# Side-chain recognition between a minibinder and a DUF86 domain-containing protein

The target is a DUF86 domain-containing protein with this sequence: MKRDYKLFIKDILECIARIDEFIKGIDFDKFVQDDKTSSAVVRKIEIIGEATKNIPKHIRQRYKDVPWSDMAKMRDKITHFYFGIDYEVVWKVIKERLPEIKPIIHKILDEMEE

The starting minibinder is: MSAAEREMNRIVRDYRRRYRAIEAADDDDDDDDDFRRLLDELNGDFAAFMARFGGRRNRRRLVRRLRAIFF

Here is the predicted structure of the unmutated complex.
Amino acid sequence: MKRDYKLFIKDILECIARIDEFIKGIDFDKFVQDDKTSSAVVRKIEIIGEATKNIPKHIRQRYKDVPWSDMAKMRDKITHFYFGIDYEVVWKVIKERLPEIKPIIHKILDEMEE
Amino acid sequence: MSAAEREMNRIVRDYRRRYRAIEAADDDDDDDDDFRRLLDELNGDFAAFMARFGGRRNRRRLVRRLRAIFF
Repeated sequence: MKRDYKLFIKDILECIARIDEFIKGIDFDKFVQDDKTSSAVVRKIEIIGEATKNIPKHIRQRYKDVPWSDMAKMRDKITHFYFGIDYEVVWKVIKERLPEIKPIIHKILDEMEE
Repeated sequence: MSAAEREMNRIVRDYRRRYRAIEAADDDDDDDDDFRRLLDELNGDFAAFMARFGGRRNRRRLVRRLRAIFF
């Protein structure tokens, strides 16, 4: 269908919202110590990356303010290195990067519903 | 400049150039294989560097510089 990518946009926003819920009220030290929460966060980042790969090229080109390439590669940048996961980088992504991206993605969804 | 530092500079310069090329390419959505392949090669070069030179300081410096390419 013409609007199949709307579901992927919603998936991205849902993952960001779930990450915010997971880390509500905790600091970096608690995040690193809580393997269940940190693993869940990494899993949501993986879903964001996969959903991003399903966004059509013409939509990505229309919304150049979104760092589509970074989002699609985010999981690999965090998890694929032989030298391991840097949880300081994960924390920076969820506390700084995703909040910057969220309003831009939300605007795309809003424009689709107009 | 030490041999380790010279090799570290070569590795960082090489992967920075190659990553910028991937980012600049107008590739299809399915071409994340190039990025994954780059990371596989980087992992190999990192392991080779550590086998030649070792050292906690060298490891820490190279890891920091390689991550800065992507973040």

Every structure and outcome here is computed, so better and worse refer to predicted interfaces and not to measured affinities.

## The contacts along target residues His80 to Asp86

The first design adds D26E+D27E+R67D to the starting sequence and ranks worse. The binder's loop residues Asp26 and Asp27 only graze target Lys57, but Arg67, on its third helix, lies against target Phe83, hydrogen-bonds to the Gly84 backbone and forms a salt bridge with Asp86. The variant cannot be placed reliably, though putting an acid opposite Asp86 is the likeliest cause. The starting sequence remains the template, the best design so far and the basis for the next.

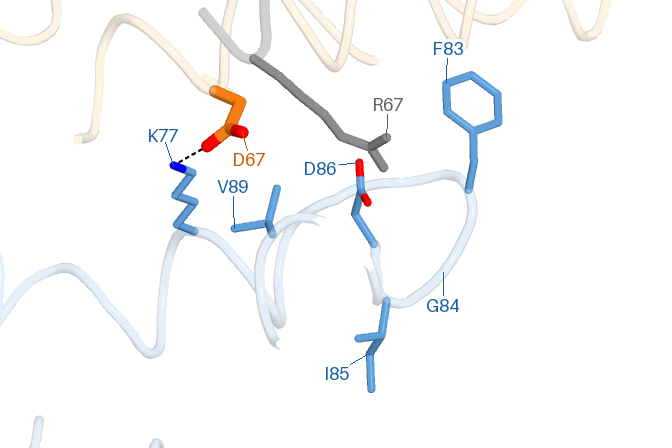
R67D near target Phe83, Gly84 and Asp86, with the old side chain in gray, the new one in orange and target residues in blue. These views use one predicted model apiece and draw its polar contacts as dashes; the text counts only contacts that most of the models share.

D40P+N43A, on the binder's second helix, gives a predicted loss. In the template, Asp40 hydrogen-bonds to target His80, while Asn43 bonds to the backbone of target His80 and Tyr82 and rests against Phe81 and Tyr82. No dependable pose emerges, but neither new side chain can make those bonds, and proline may also distort the helix.

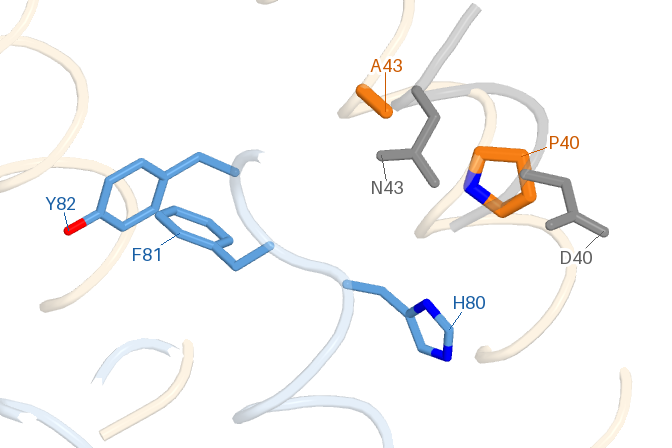
D40P and N43A beside target His80, Phe81 and Tyr82.

## The two ends of the interface

With D32W+F71W, the binder ranks better. Early in its second helix, Trp32 gives up the aspartate's salt bridge to target Lys53, but still lies against that lysine and also reaches Ser69 and Ala72. At the binder's C-terminus, Trp71 keeps the phenylalanine's contacts with target Lys77 and Val89 and adds Ile78 and Val93. Both larger rings plausibly bury more nonpolar surface, although their contributions cannot be separated. This design becomes the template.

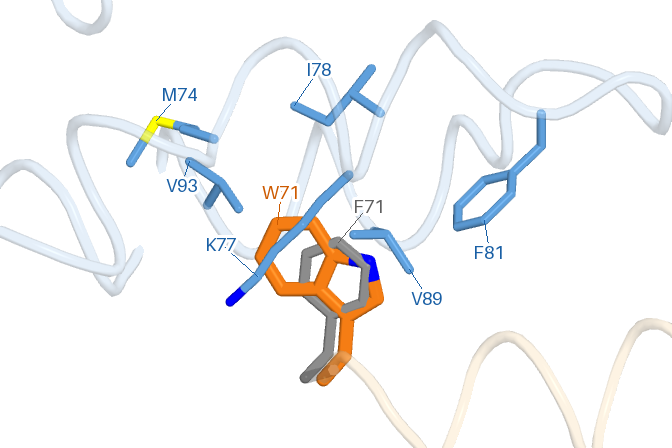
F71W among target Lys77, Ile78, Val89 and Val93.

W32D+W71A is expected to be a weaker binder. The restored Asp32 only brushes target Lys53, Ala72 and Lys73, and Ala71 has no lasting contact with the target. This fits the idea that broad side chains help at the ends of the interface, and the template keeps both tryptophans.

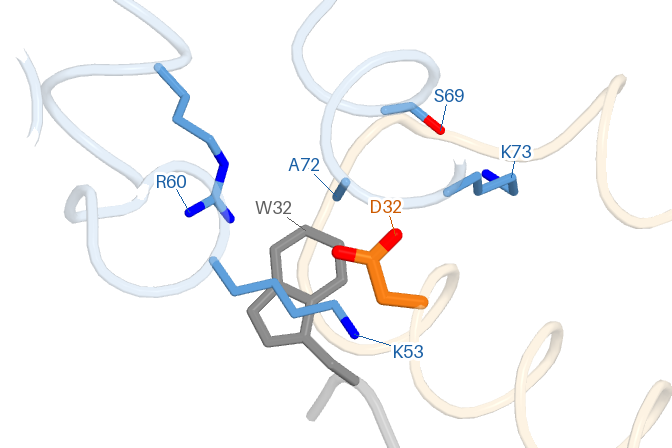
W32D near target Lys53, Ser69, Ala72 and Lys73.

## The second helix and its neighbors

D28E+L39W+N43Y ranks far worse. The binder's Asp28 is marginal, just reaching target Lys57, whereas its Leu39 sits centrally against target Asp76, His80 and Phe81, one turn from the hydrogen-bonding Asn43. The variant has no trustworthy pose. Two bulky rings may crowd this closely fitted region, and tyrosine is unlikely to reproduce the asparagine's bonds to the target backbone.

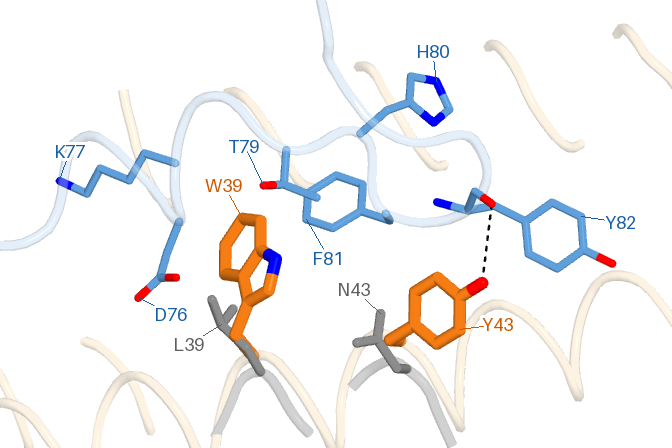
L39W and N43Y with target Asp76, His80, Phe81 and Tyr82.

D26E+F35H brings a large predicted loss. In the template, Asp26 has no stable partner, while Phe35 lies across target Lys73, Asp76 and Lys77. That makes binder position 35 the likelier cause, as a polar histidine may be a poor match for the hydrocarbon stems of the lysines. Without a reliable model of the complex, this remains an inference.

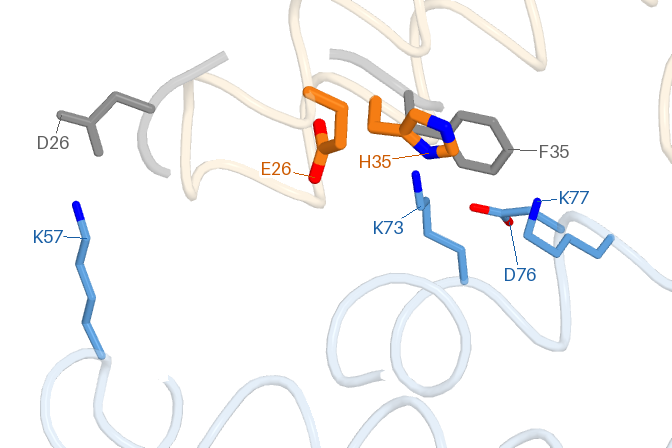
D26E and F35H with target Lys57, Lys73, Asp76 and Lys77.

The design carrying W32D+R36Y+F70L is expected to bind far more weakly. It removes the binder's Trp32 ring along with Arg36, which pairs with target Asp76 and touches His80, albeit close to the like charge of Arg75. It also replaces binder Phe70, whose ring meets target Lys77 and Phe81 and whose backbone hydrogen-bonds to Lys77. The new arrangement is uncertain, and no single substitution can be blamed.

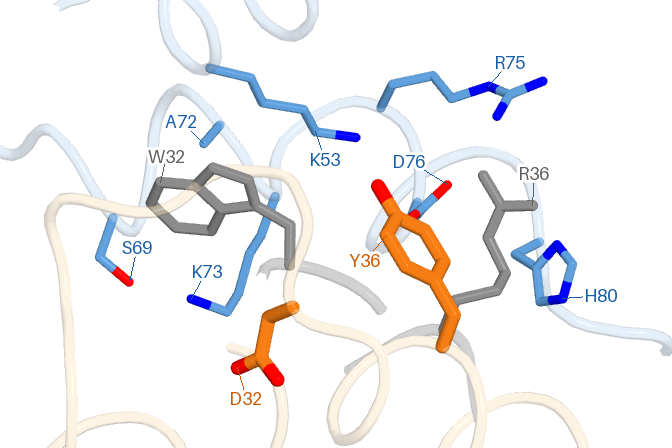
W32D and R36Y, with the variant laid onto the earlier design's pose, near target Lys53, Arg75, Asp76 and His80.

W32D+L39Y also ranks far worse, with no settled position on the target. It gives up the ring that covers target Lys53, Ser69 and Ala72, and puts a tyrosine where leucine fits against target Asp76, His80 and Phe81. Crowding at binder position 39 is again plausible, though the missing tryptophan may contribute.

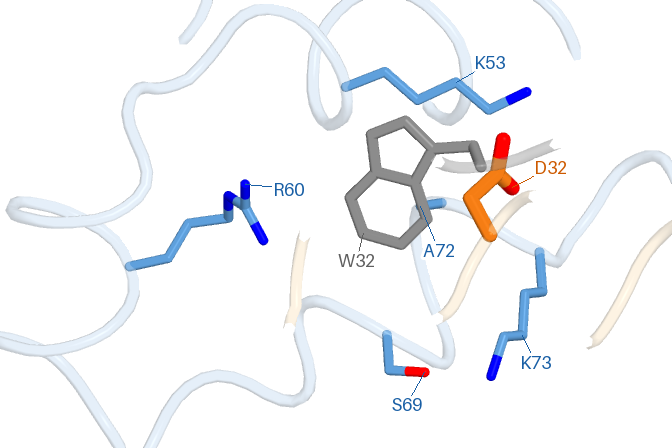
W32D opposite target Lys53, Arg60, Ser69 and Ala72.

For R36Q+R59I+R67M, the result is a large predicted loss. Binder Arg59 only skims target Phe83, but Arg36 and Arg67 form salt bridges with target Asp76 and Asp86, respectively. Neutral replacements cannot keep those charge pairs, which may explain the result, although the variant's own contacts cannot be assigned. The template is still the one with two tryptophans.

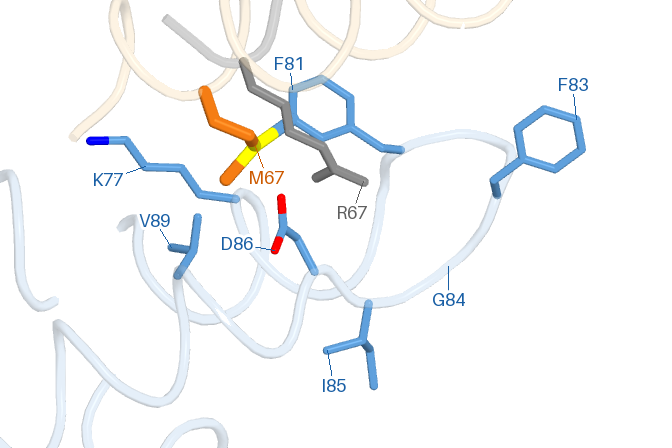
R67M beside target Phe83, Gly84 and Asp86.

F35L, made alone, ranks better and is carried forward. Leucine stays against target Lys73 and Lys77 but loses the phenylalanine's contact with Asp76. Elsewhere, binder Asp34 gains a salt bridge to target Lys73, and binder Trp71 a hydrogen bond to the backbone of target Lys77. A smaller side chain that is still nonpolar may let the surrounding interface settle more favorably.

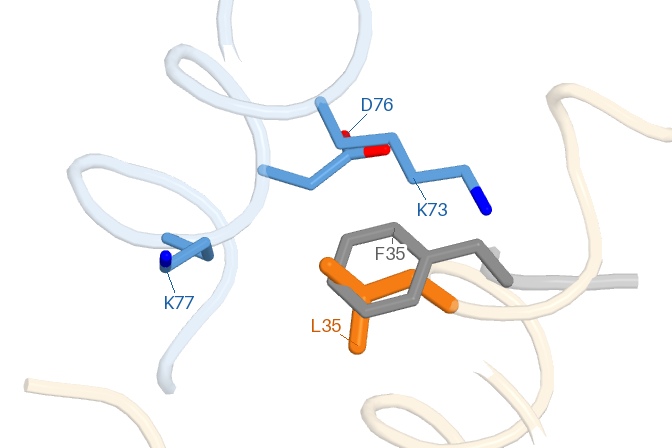
F35L against target Lys73, Asp76 and Lys77.

D26G+L39I yields a predicted gain and becomes the template. Binder Ile39 meets the same target residues as leucine: Asp76, His80 and Phe81. In the preceding template, Asp26 hydrogen-bonds to target Ser69 and pairs with Lys73; glycine hardly reaches either, but binder Asp27 gains a salt bridge to target Arg60. A more flexible loop or a better fit of isoleucine could be responsible, and the contacts do not decide between them.

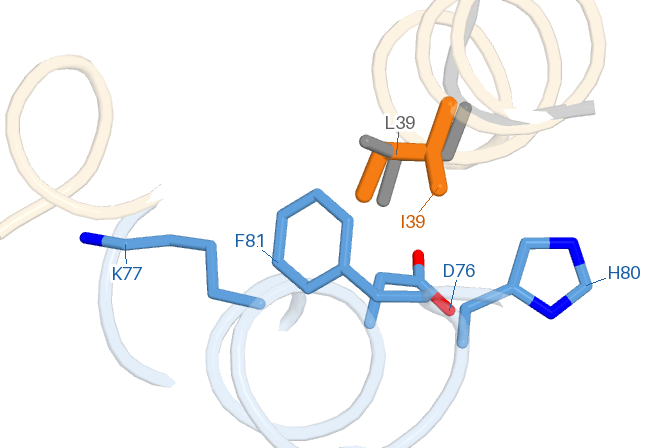
L39I among target Asp76, Lys77, His80 and Phe81.

L42V leaves the ranking essentially unchanged. Binder Leu42 touches target Phe81 and Phe83, while the shorter valine reaches only Phe81, and the bond from binder Trp71 to the target Lys77 backbone also disappears. These losses seem to be tolerated, but with no advantage to valine the template retains leucine.

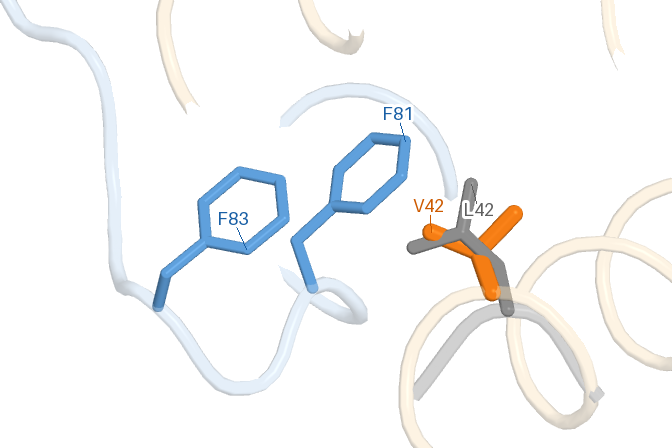
L42V next to target Phe81 and Phe83.

## The first helix and the surface around target Lys73

N9R ranks about the same as the template and is not kept. Neither asparagine nor arginine at this position on the binder's first helix makes a persistent target contact, so the added charge apparently has nothing to engage.

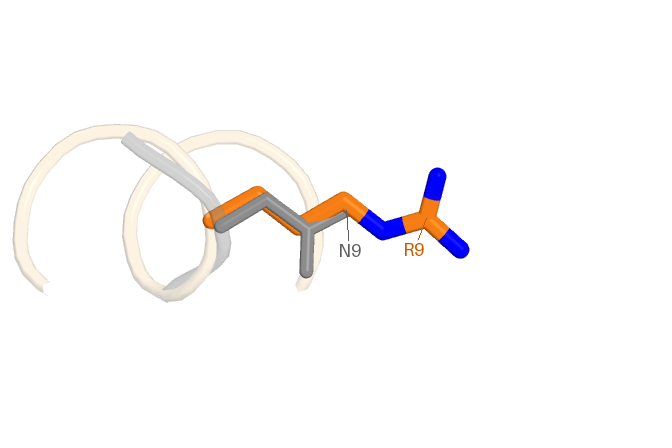
N9R on the binder, with no target residue close enough to be drawn.

D31S+W32Y+L66A comes out as a predicted loss. Binder Ser31 hydrogen-bonds to target Lys73, which the aspartate only grazes. Tyr32 keeps the tryptophan's contacts with target Lys53 and Ala72, and exchanges Arg60 for Ser69 and Lys73. Nearby salt bridges rearrange, with binder Glu23 and Asp28 gaining them and Asp30 and Asp34 losing them. On the third helix, Ala66 no longer reaches target Phe83 as leucine does, a possible cost in hydrophobic burial. The template stands.

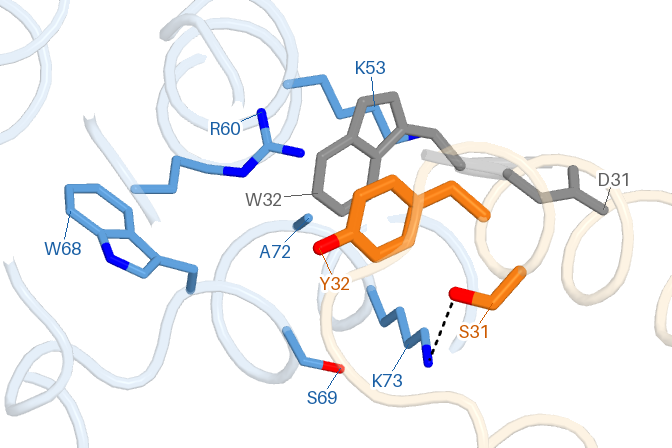
D31S and W32Y near target Lys53, Arg60, Ser69 and Lys73.

I11K+D31S+W32Y is expected to be a stronger binder, and all three substitutions enter the template. Ser31 and Tyr32 make the same contacts as in the previous design, while binder position 11 has no steady target contact before or after. The backbones of binder Ile22 and Gly26 gain hydrogen bonds to target Lys73 and Ser69, respectively, although the salt bridges from binder Asp30 and Asp34 are again lost. These two designs differ only at positions 11 and 66. The contacts point to retaining Leu66 as the reason for the contrast, but an indirect benefit from Lys11 cannot be excluded.

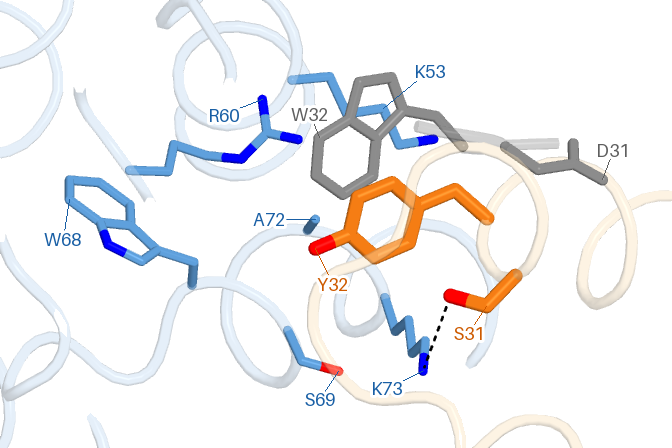
D31S and W32Y with target Lys53, Ser69, Ala72 and Lys73.

## The charged flanks and the hydrophobic center

R36E+R67F ranks far worse. Binder Glu36 replaces a salt bridge to target Asp76 with a close approach of like charges. Phe67 touches target His80, Phe83, Ile85 and Asp86, but lacks the arginine's hydrogen bond to the Gly84 backbone. The binder's second helix also loses the contacts of Leu35, Asp40 and Leu42 with target Lys77, His80 and Phe81, respectively. Repulsion may be displacing that helix, and the new aromatic contacts apparently do not compensate.

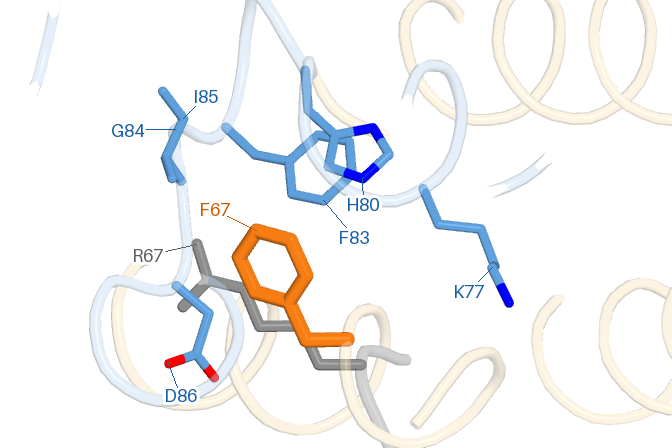
R67F among target His80, Phe83, Gly84, Ile85 and Asp86.

I39Y+R67M+W71Q produces a large predicted loss, leaving the template unchanged. No reliable pose is found, and each substitution offers a possible reason. Tyrosine may be too bulky where isoleucine meets target Asp76, His80 and Phe81, and methionine cannot donate the hydrogen bond to target Gly84. Glutamine is a smaller, polar replacement for the ring that covers target Ile78, Val89 and Val93.

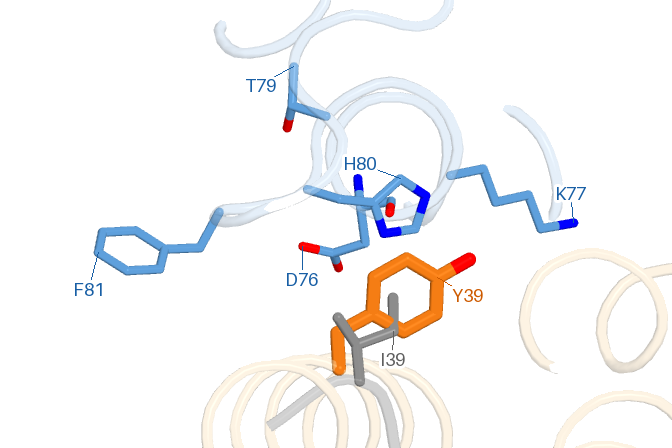
I39Y beside target Asp76, His80 and Phe81.

## The interface as a whole

The best design overall is the one obtained with I11K+D31S+W32Y. Relative to the start it carries I11K+D26G+D31S+D32Y+F35L+L39I+F71W, and it ranks far better, with a confidently predicted interface.

Its sequence is: MSAAEREMNRKVRDYRRRYRAIEAAGDDDDSYDDLRRLIDELNGDFAAFMARFGGRRNRRRLVRRLRAIFW

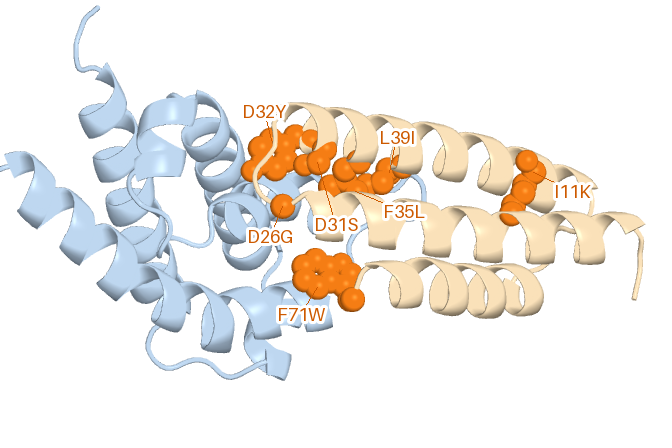
The whole final complex, with the target in pale blue, the binder in pale orange and the side chains that differ from the start as orange spheres.

The predictions favor a binder with medium-sized aliphatic side chains at the center and broad aromatic ones at the ends. Binder Leu35 suits the stems of target Lys73 and Lys77, and Ile39 suits the surface at target His80 and Phe81. Tyrosine or tryptophan at position 32 covers target Lys53 and Ala72, while Trp71 reaches target Ile78, Val89 and Val93. Binder Leu42, Phe46, Val63, Leu66 and Phe70 surround the target's aromatic stretch from Phe81 to Phe83, with valine tolerated at 42.

Around this core, the favored designs keep specific polar partners: binder Arg36 for target Asp76, Asp40 for target His80, and Asn43 and Arg67 for the target backbone. In the best design, Ser31 and the backbone at Gly26 also engage target Lys73, while the binder's acidic residues 27 to 29 meet target Lys57 and Arg60.

The predictions disfavor designs with large rings at binder positions 39 or 43, histidine at 35, proline at 40, replacements for Asn43, Arg36 or Arg67, alanine at 66, or a small or polar side chain at 71. Each of these appears only alongside other substitutions, so the warnings are firmest where they recur: aromatic bulk at 39 and the loss of either arginine.